# Substitutions in a minibinder against 6-carboxy-5,6,7,8-tetrahydropterin synthase

The target is bacterial 6-carboxy-5,6,7,8-tetrahydropterin synthase.

Target sequence: MEIYKDFSFDSAHFLPHVPEGHKCKNMHGHTYRLRVFVKGERHPHLGWIMDFKELKDIINPLIDQLDHKLINDIKGLENPTAENITVWIWDNIKPLLSNLSKIELYETPTTGVIYNGE

Starting binder sequence: QTAAERFVENLKEAHGGSLTLRQARILIRALQNSRASIRKNFGLSDSDVSEAIRILERIARRLAQ

All structures and outcomes here are computed predictions, not laboratory measurements.

## 1. F to M at position 42

With F to M at position 42, predicted binding deteriorates sharply. In the binder's third helix, F42 rests against target F14 and M27. Methionine keeps only the F14 contact, and binder I26 loses touch with target G29. A flexible chain probably fills this space less well than a flat ring. The starting design remains the baseline.

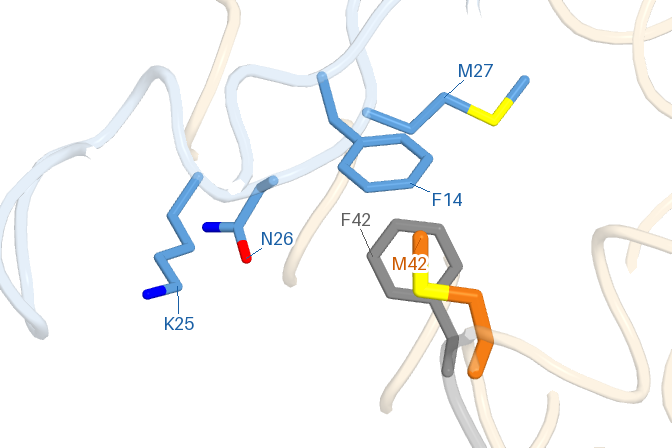
F to M at position 42, with the old side chain in gray, the new one in orange and target F14, K25, N26 and M27 in blue. Dashes in these pictures mark polar contacts in a single prediction; some don't hold up in repeat predictions, and the text doesn't count them.

## 2. L to A at position 31

In the variant with L to A at position 31, modelled binding is stronger than in the baseline. Leucine in the second helix touches target M27, whereas alanine has no stable target contact. Binder R22, I26 and I38 also lose packing against target T31, G29 and L70, respectively. These losses do not explain the gain. The variant becomes the baseline.

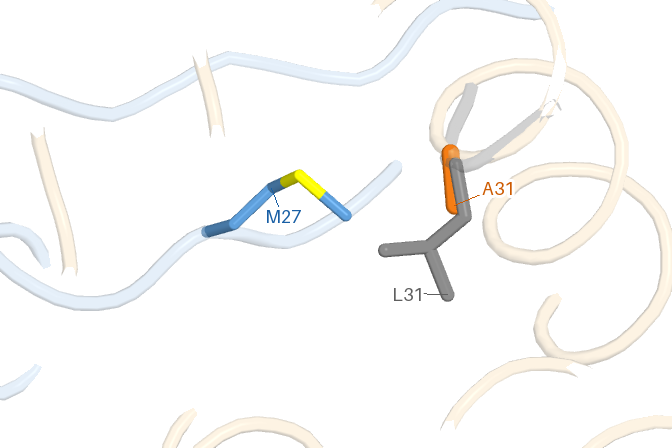
L to A at position 31, beside target M27.

## 3. F to Y at position 42

F to Y at position 42 appears detrimental to predicted binding. Packing against target F14 and M27 gives way to hydrogen bonds with the backbone of target K25 and M27. The added hydroxyl may draw the ring out of a more useful nonpolar contact. The baseline keeps F42.

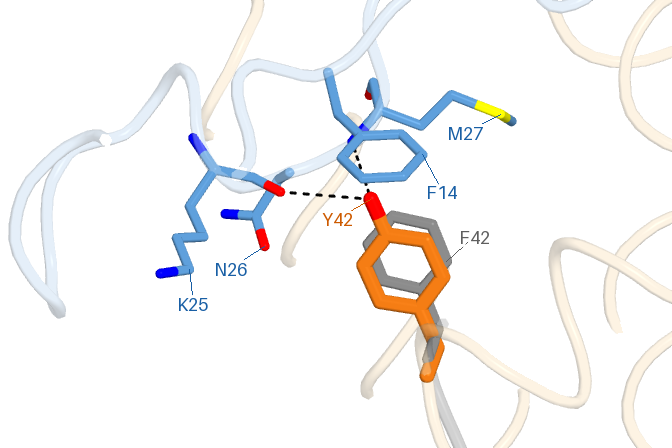
F to Y at position 42, with target F14, K25, N26 and M27.

## 4. H to Y at position 15

Within the binder, H to Y at position 15 decreases the expected affinity for the target. Like histidine, tyrosine at this first-helix position touches target H28 and hydrogen-bonds to the backbone of target G29. It adds packing against that glycine, and binder N10 gains a backbone hydrogen bond to target N26. The contacts offer no clear reason for the decline, and H15 stays.

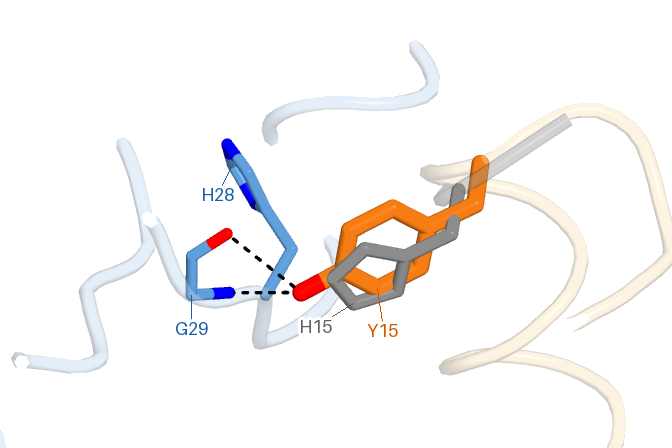
H to Y at position 15, with target H28 and G29.

## 5. S to V at position 34

For S to V at position 34, computed binding is down by a wide margin. Binder S34, in the loop between the second and third helices, lies against target L70 and hydrogen-bonds to target D73. Valine only grazes both. Its branched shape, its lack of a hydroxyl or both could be responsible. The substitution is dropped.

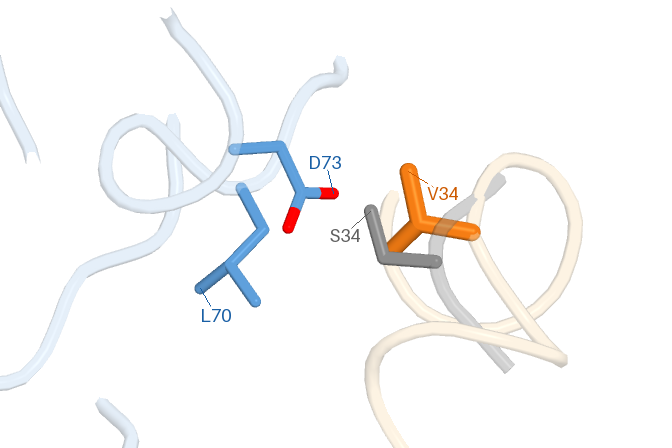
S to V at position 34, with target L70 and D73.

## 6. F to W at position 42

With F to W at position 42, predicted binding holds steady. Tryptophan preserves the contacts with target F14 and M27 and reaches target N26, while binder I26 regains target G29. Alongside the methionine and tyrosine results, this suggests that packing against both nonpolar residues is what matters. The baseline retains F42.

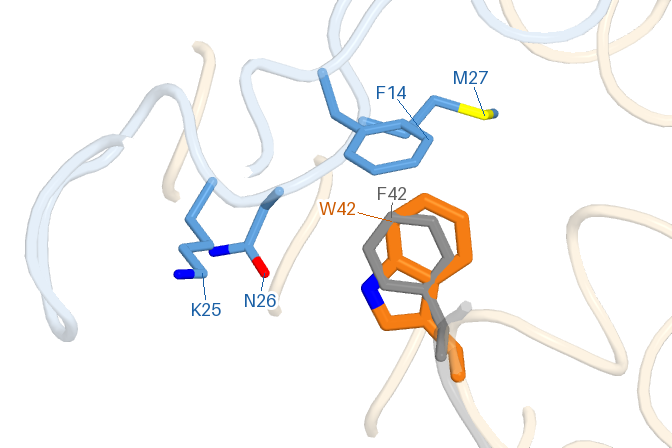
F to W at position 42, with target F14, K25, N26 and M27.

## 7. I to K at position 26

In the variant with I to K at position 26, predicted binding is far weaker than in the baseline. From the second helix, binder I26 covers D10 and S11 on a target strand. Lysine might seem a natural partner for the aspartate, but the variant cannot be placed reliably on the target, so its contacts are unknown. The site may need compact nonpolar packing, and I26 stays.

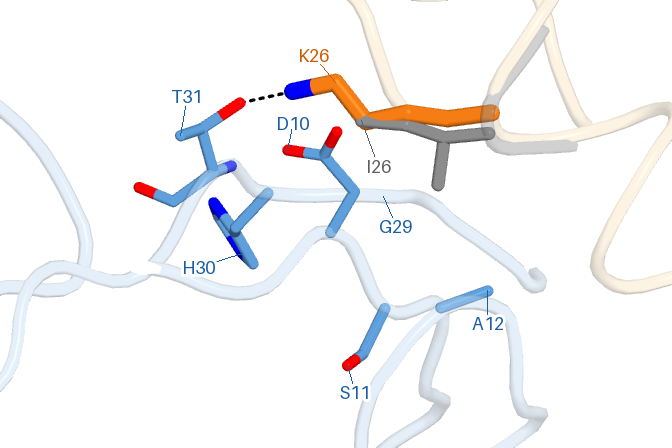
I to K at position 26, with target residues including D10, S11 and A12.

## 8. A to Q at position 14

A to Q at position 14 appears highly detrimental to modelled binding. Alanine in the first helix touches target H28. Glutamine keeps that contact, lies against target K23, and hydrogen-bonds to H28 and the K23 backbone. The added contacts do not account for the result, though fitting a larger polar group here may cost more than its bonds return. The baseline keeps A14.

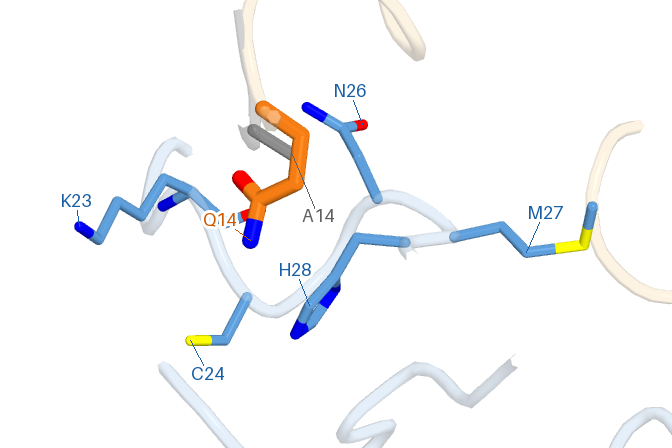
A to Q at position 14, with target residues including K23 and H28.

## 9. L to K at position 11

Within the binder, L to K at position 11 greatly decreases predicted affinity. Both side chains reach target M27 from the first helix, but with lysine, binder N10 and A14 lose their respective contacts with target N26 and H28. A positive charge beside the nonpolar methionine plausibly unsettles this face of the helix. The substitution is not kept.

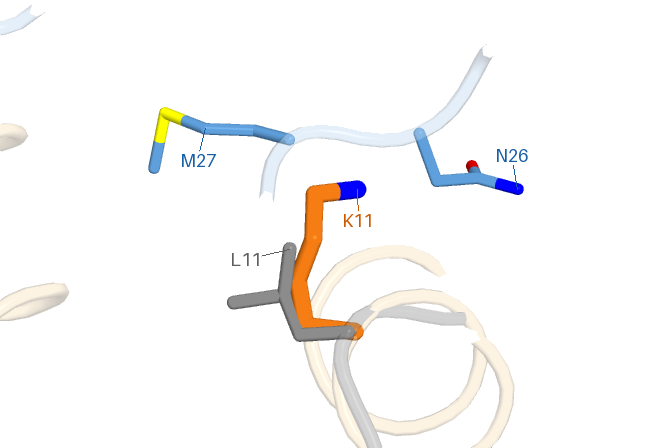
L to K at position 11, with target N26 and M27.

## 10. L to Y at position 27

For L to Y at position 27, computed binding is flat. In the baseline, this second-helix leucine touches target H28. Tyrosine also reaches target A12, M27 and G29 and hydrogen-bonds to the G29 backbone. However, binder H15 loses its own bond to that backbone, and binder A14 and H15 both lose target H28. The gains and losses seem to cancel, and L27 stays.

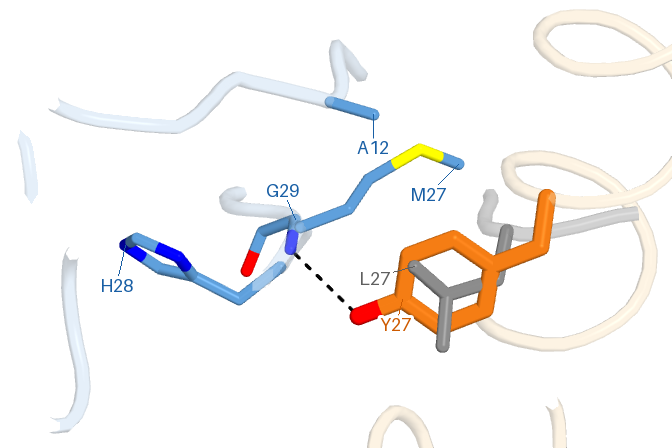
L to Y at position 27, with target A12, M27, H28 and G29.

## 11. L to Y at position 19

With L to Y at position 19, predicted binding deteriorates. Neither residue makes a lasting target contact from this binder loop. Elsewhere, binder A30 gains target L70 and binder N10 loses target N26. The effect is probably indirect, perhaps through the way the loop positions the helices. The baseline is unchanged.

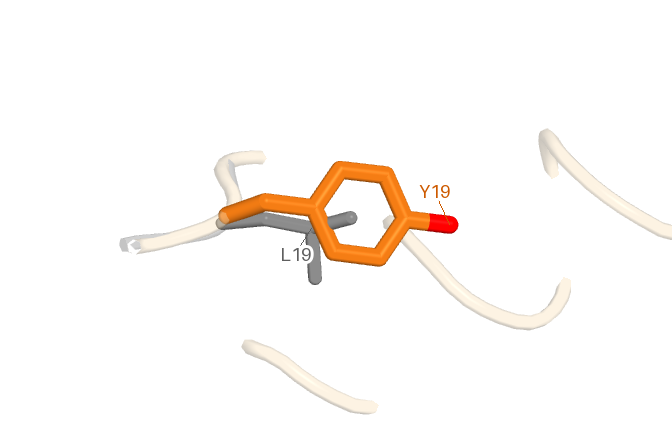
L to Y at position 19, with no target residue near enough to show.

## 12. S to R at position 37

In the variant with S to R at position 37, modelled binding is stronger than in the baseline. Serine in the third helix hydrogen-bonds to target D73. Arginine forms a salt bridge with that aspartate and lays its long side chain against target F14 and L70. Binder A30 and S34 also gain packing against target L70 and D73, respectively. Fuller coverage of this patch may underlie the gain. The variant, carrying A31 and R37, becomes the baseline.

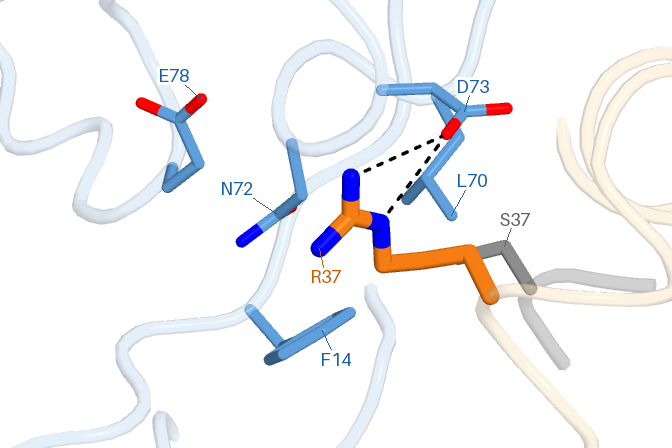
S to R at position 37, with target residues including F14, L70 and D73.

## 13. R to T at position 37

R to T at position 37 appears inconsequential for predicted binding. Threonine still touches target F14 and L70, and a hydrogen bond replaces the salt bridge to target D73. Packing combined with a polar link therefore seems sufficient, even without a positive charge. R37 remains in the baseline.

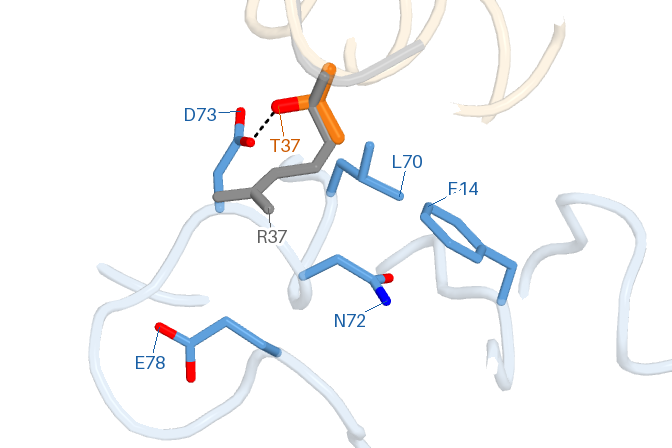
R to T at position 37, with target residues including F14, L70 and D73.

## 14. R to I at position 29

Within the binder, R to I at position 29 decreases the expected affinity. Both residues lean on target H68 from the second helix, so the contacts alone do not explain the difference. A purely nonpolar side chain may be a poorer neighbor for the polar histidine. The baseline keeps R29.

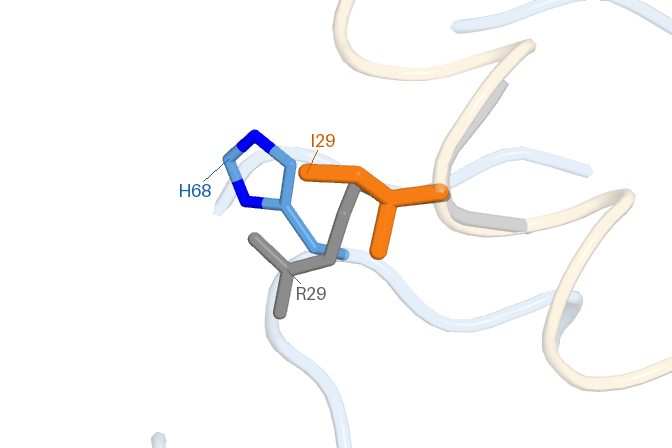
R to I at position 29, beside target H68.

## 15. L to W at position 27

For L to W at position 27, computed binding is down steeply. In the current baseline, binder L27 sits against target M27 and H28. The tryptophan variant yields no dependable bound arrangement. Since tyrosine is tolerated in an earlier baseline, the larger double ring may exceed the available room. L27 is retained.

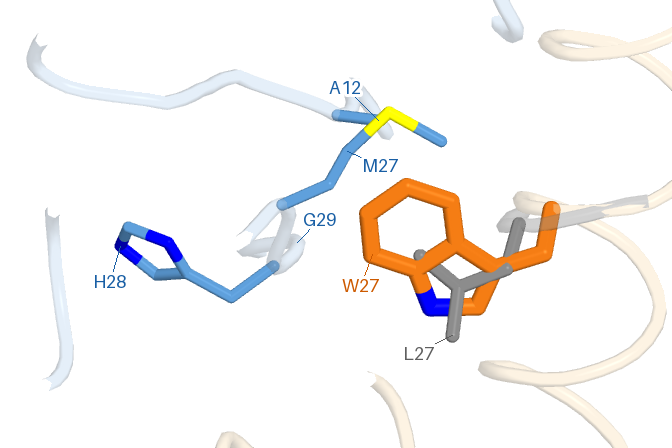
L to W at position 27, with target A12, M27, H28 and G29.

## 16. S to T at position 34

With S to T at position 34, predicted binding deteriorates severely. Serine fits against target L70 and D73 and hydrogen-bonds to the latter, while the threonine variant's placement is too uncertain to assign contacts. Threonine keeps a hydroxyl but branches like valine, which suggests that this loop position cannot accommodate a branch so near the backbone. S34 stays.

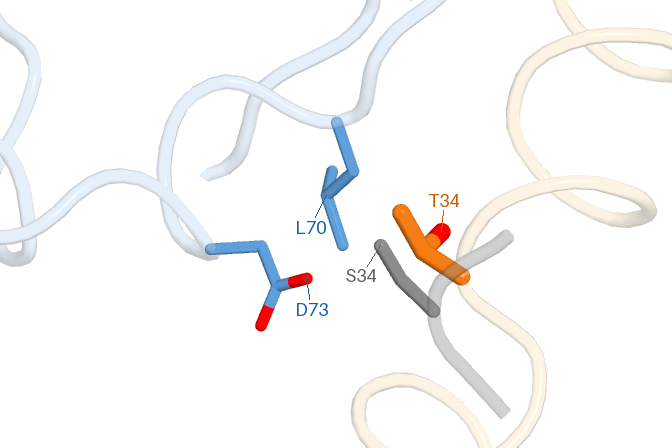
S to T at position 34, with target L70 and D73.

## 17. R to D at position 29

In the variant with R to D at position 29, modelled binding is about as strong as in the baseline. Aspartate maintains the contact with target H68 and adds a hydrogen bond to it. Either charge is tolerated where isoleucine does worse, so polarity seems to matter more than sign. The baseline retains R29.

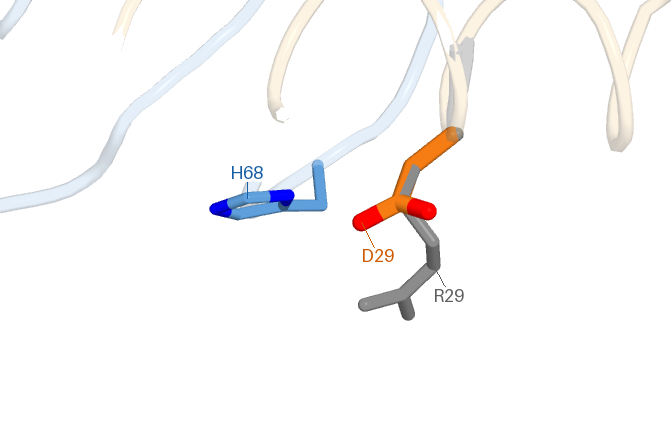
R to D at position 29, beside target H68.

## 18. L to M at position 11

L to M at position 11 appears beneficial to predicted binding. Methionine touches target M27 just as leucine does, and the new contacts arise elsewhere: binder F7, H15 and A30 gain packing against target M27, G29 and K69, respectively. An uncharged, unbranched side chain may let the binder settle more closely. This variant becomes the baseline, adding M11 to A31 and R37.

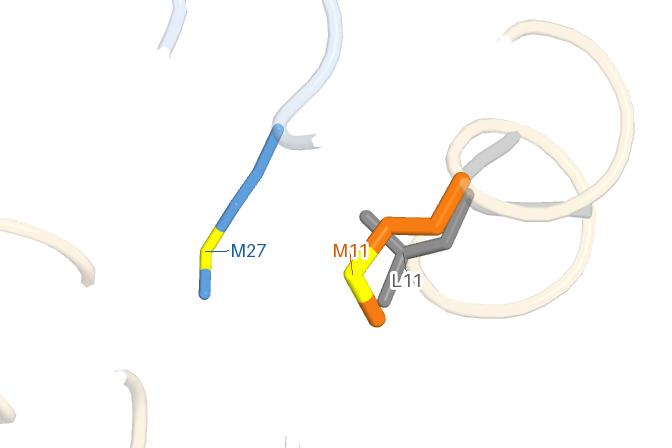
L to M at position 11, beside target M27.

## 19. M to S at position 11

Within the binder, M to S at position 11 leaves predicted affinity essentially unaltered. Serine trades packing against target M27 for a hydrogen bond to its backbone. Binder F42 gains target N26, while binder A30 loses target K69. The polar bond may compensate for the lost packing, so nonpolar bulk does not seem essential here. M11 is kept.

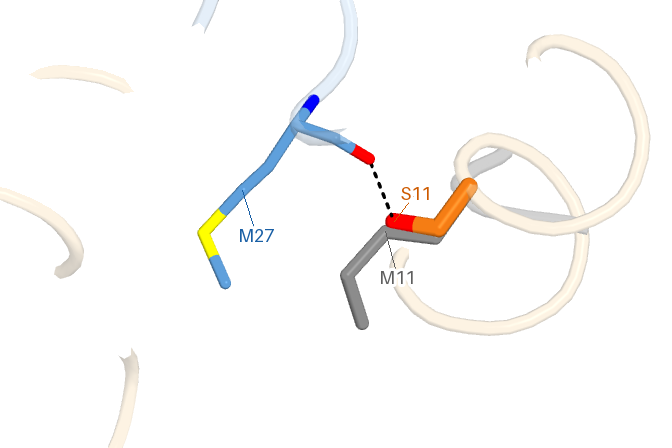
M to S at position 11, beside target M27.

## The best design and what the target favors

The best design combines L to M at position 11, L to A at position 31 and S to R at position 37. Its predicted binding is far better than that of the start, and its interface is modelled with confidence.

Final binder sequence: QTAAERFVENMKEAHGGSLTLRQARILIRAAQNSRARIRKNFGLSDSDVSEAIRILERIARRLAQ

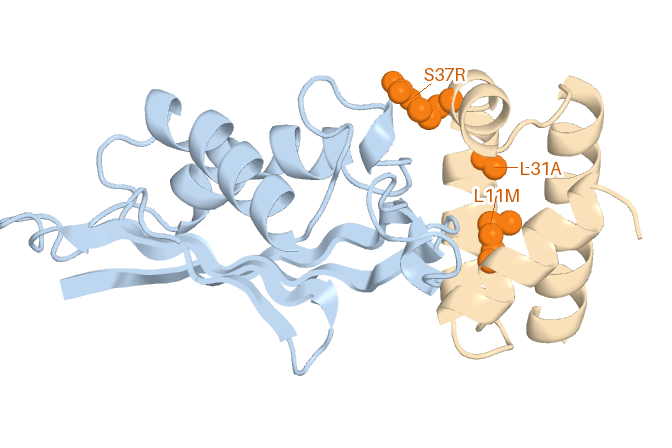
The final complex, with the target in pale blue, the binder in pale orange and the side chains that differ from the start as orange spheres.

Around target F14, M27 and H28, the predictions favor closely fitted, largely nonpolar packing. Binder F7, M11, L27, I38 and F42 surround target M27. Position 42 does best with F or W, which touch both target F14 and M27, and worse with M or Y. Position 11 suits uncharged, unbranched M or S and does poorly with K. Position 27 accepts L or Y but not W. Alanine is preferred to Q at position 14 and to L at position 31, and histidine to Y at position 15.

Near target D10, the predictions favor isoleucine over lysine at binder position 26. Binder R22 forms a salt bridge to that aspartate, although no variant tests its importance.

Around target H68, L70 and D73, the predictions favor polar side chains of the appropriate shape. Position 29 takes R or D in preference to I. Position 34 calls for the small hydrogen-bonding serine, with branched V and T to be avoided. Position 37 suits R or T, which combine packing with a polar link to target D73. Across the interface, extra contacts alone are a poor guide: several larger side chains add hydrogen bonds yet leave predicted binding unchanged or weaker.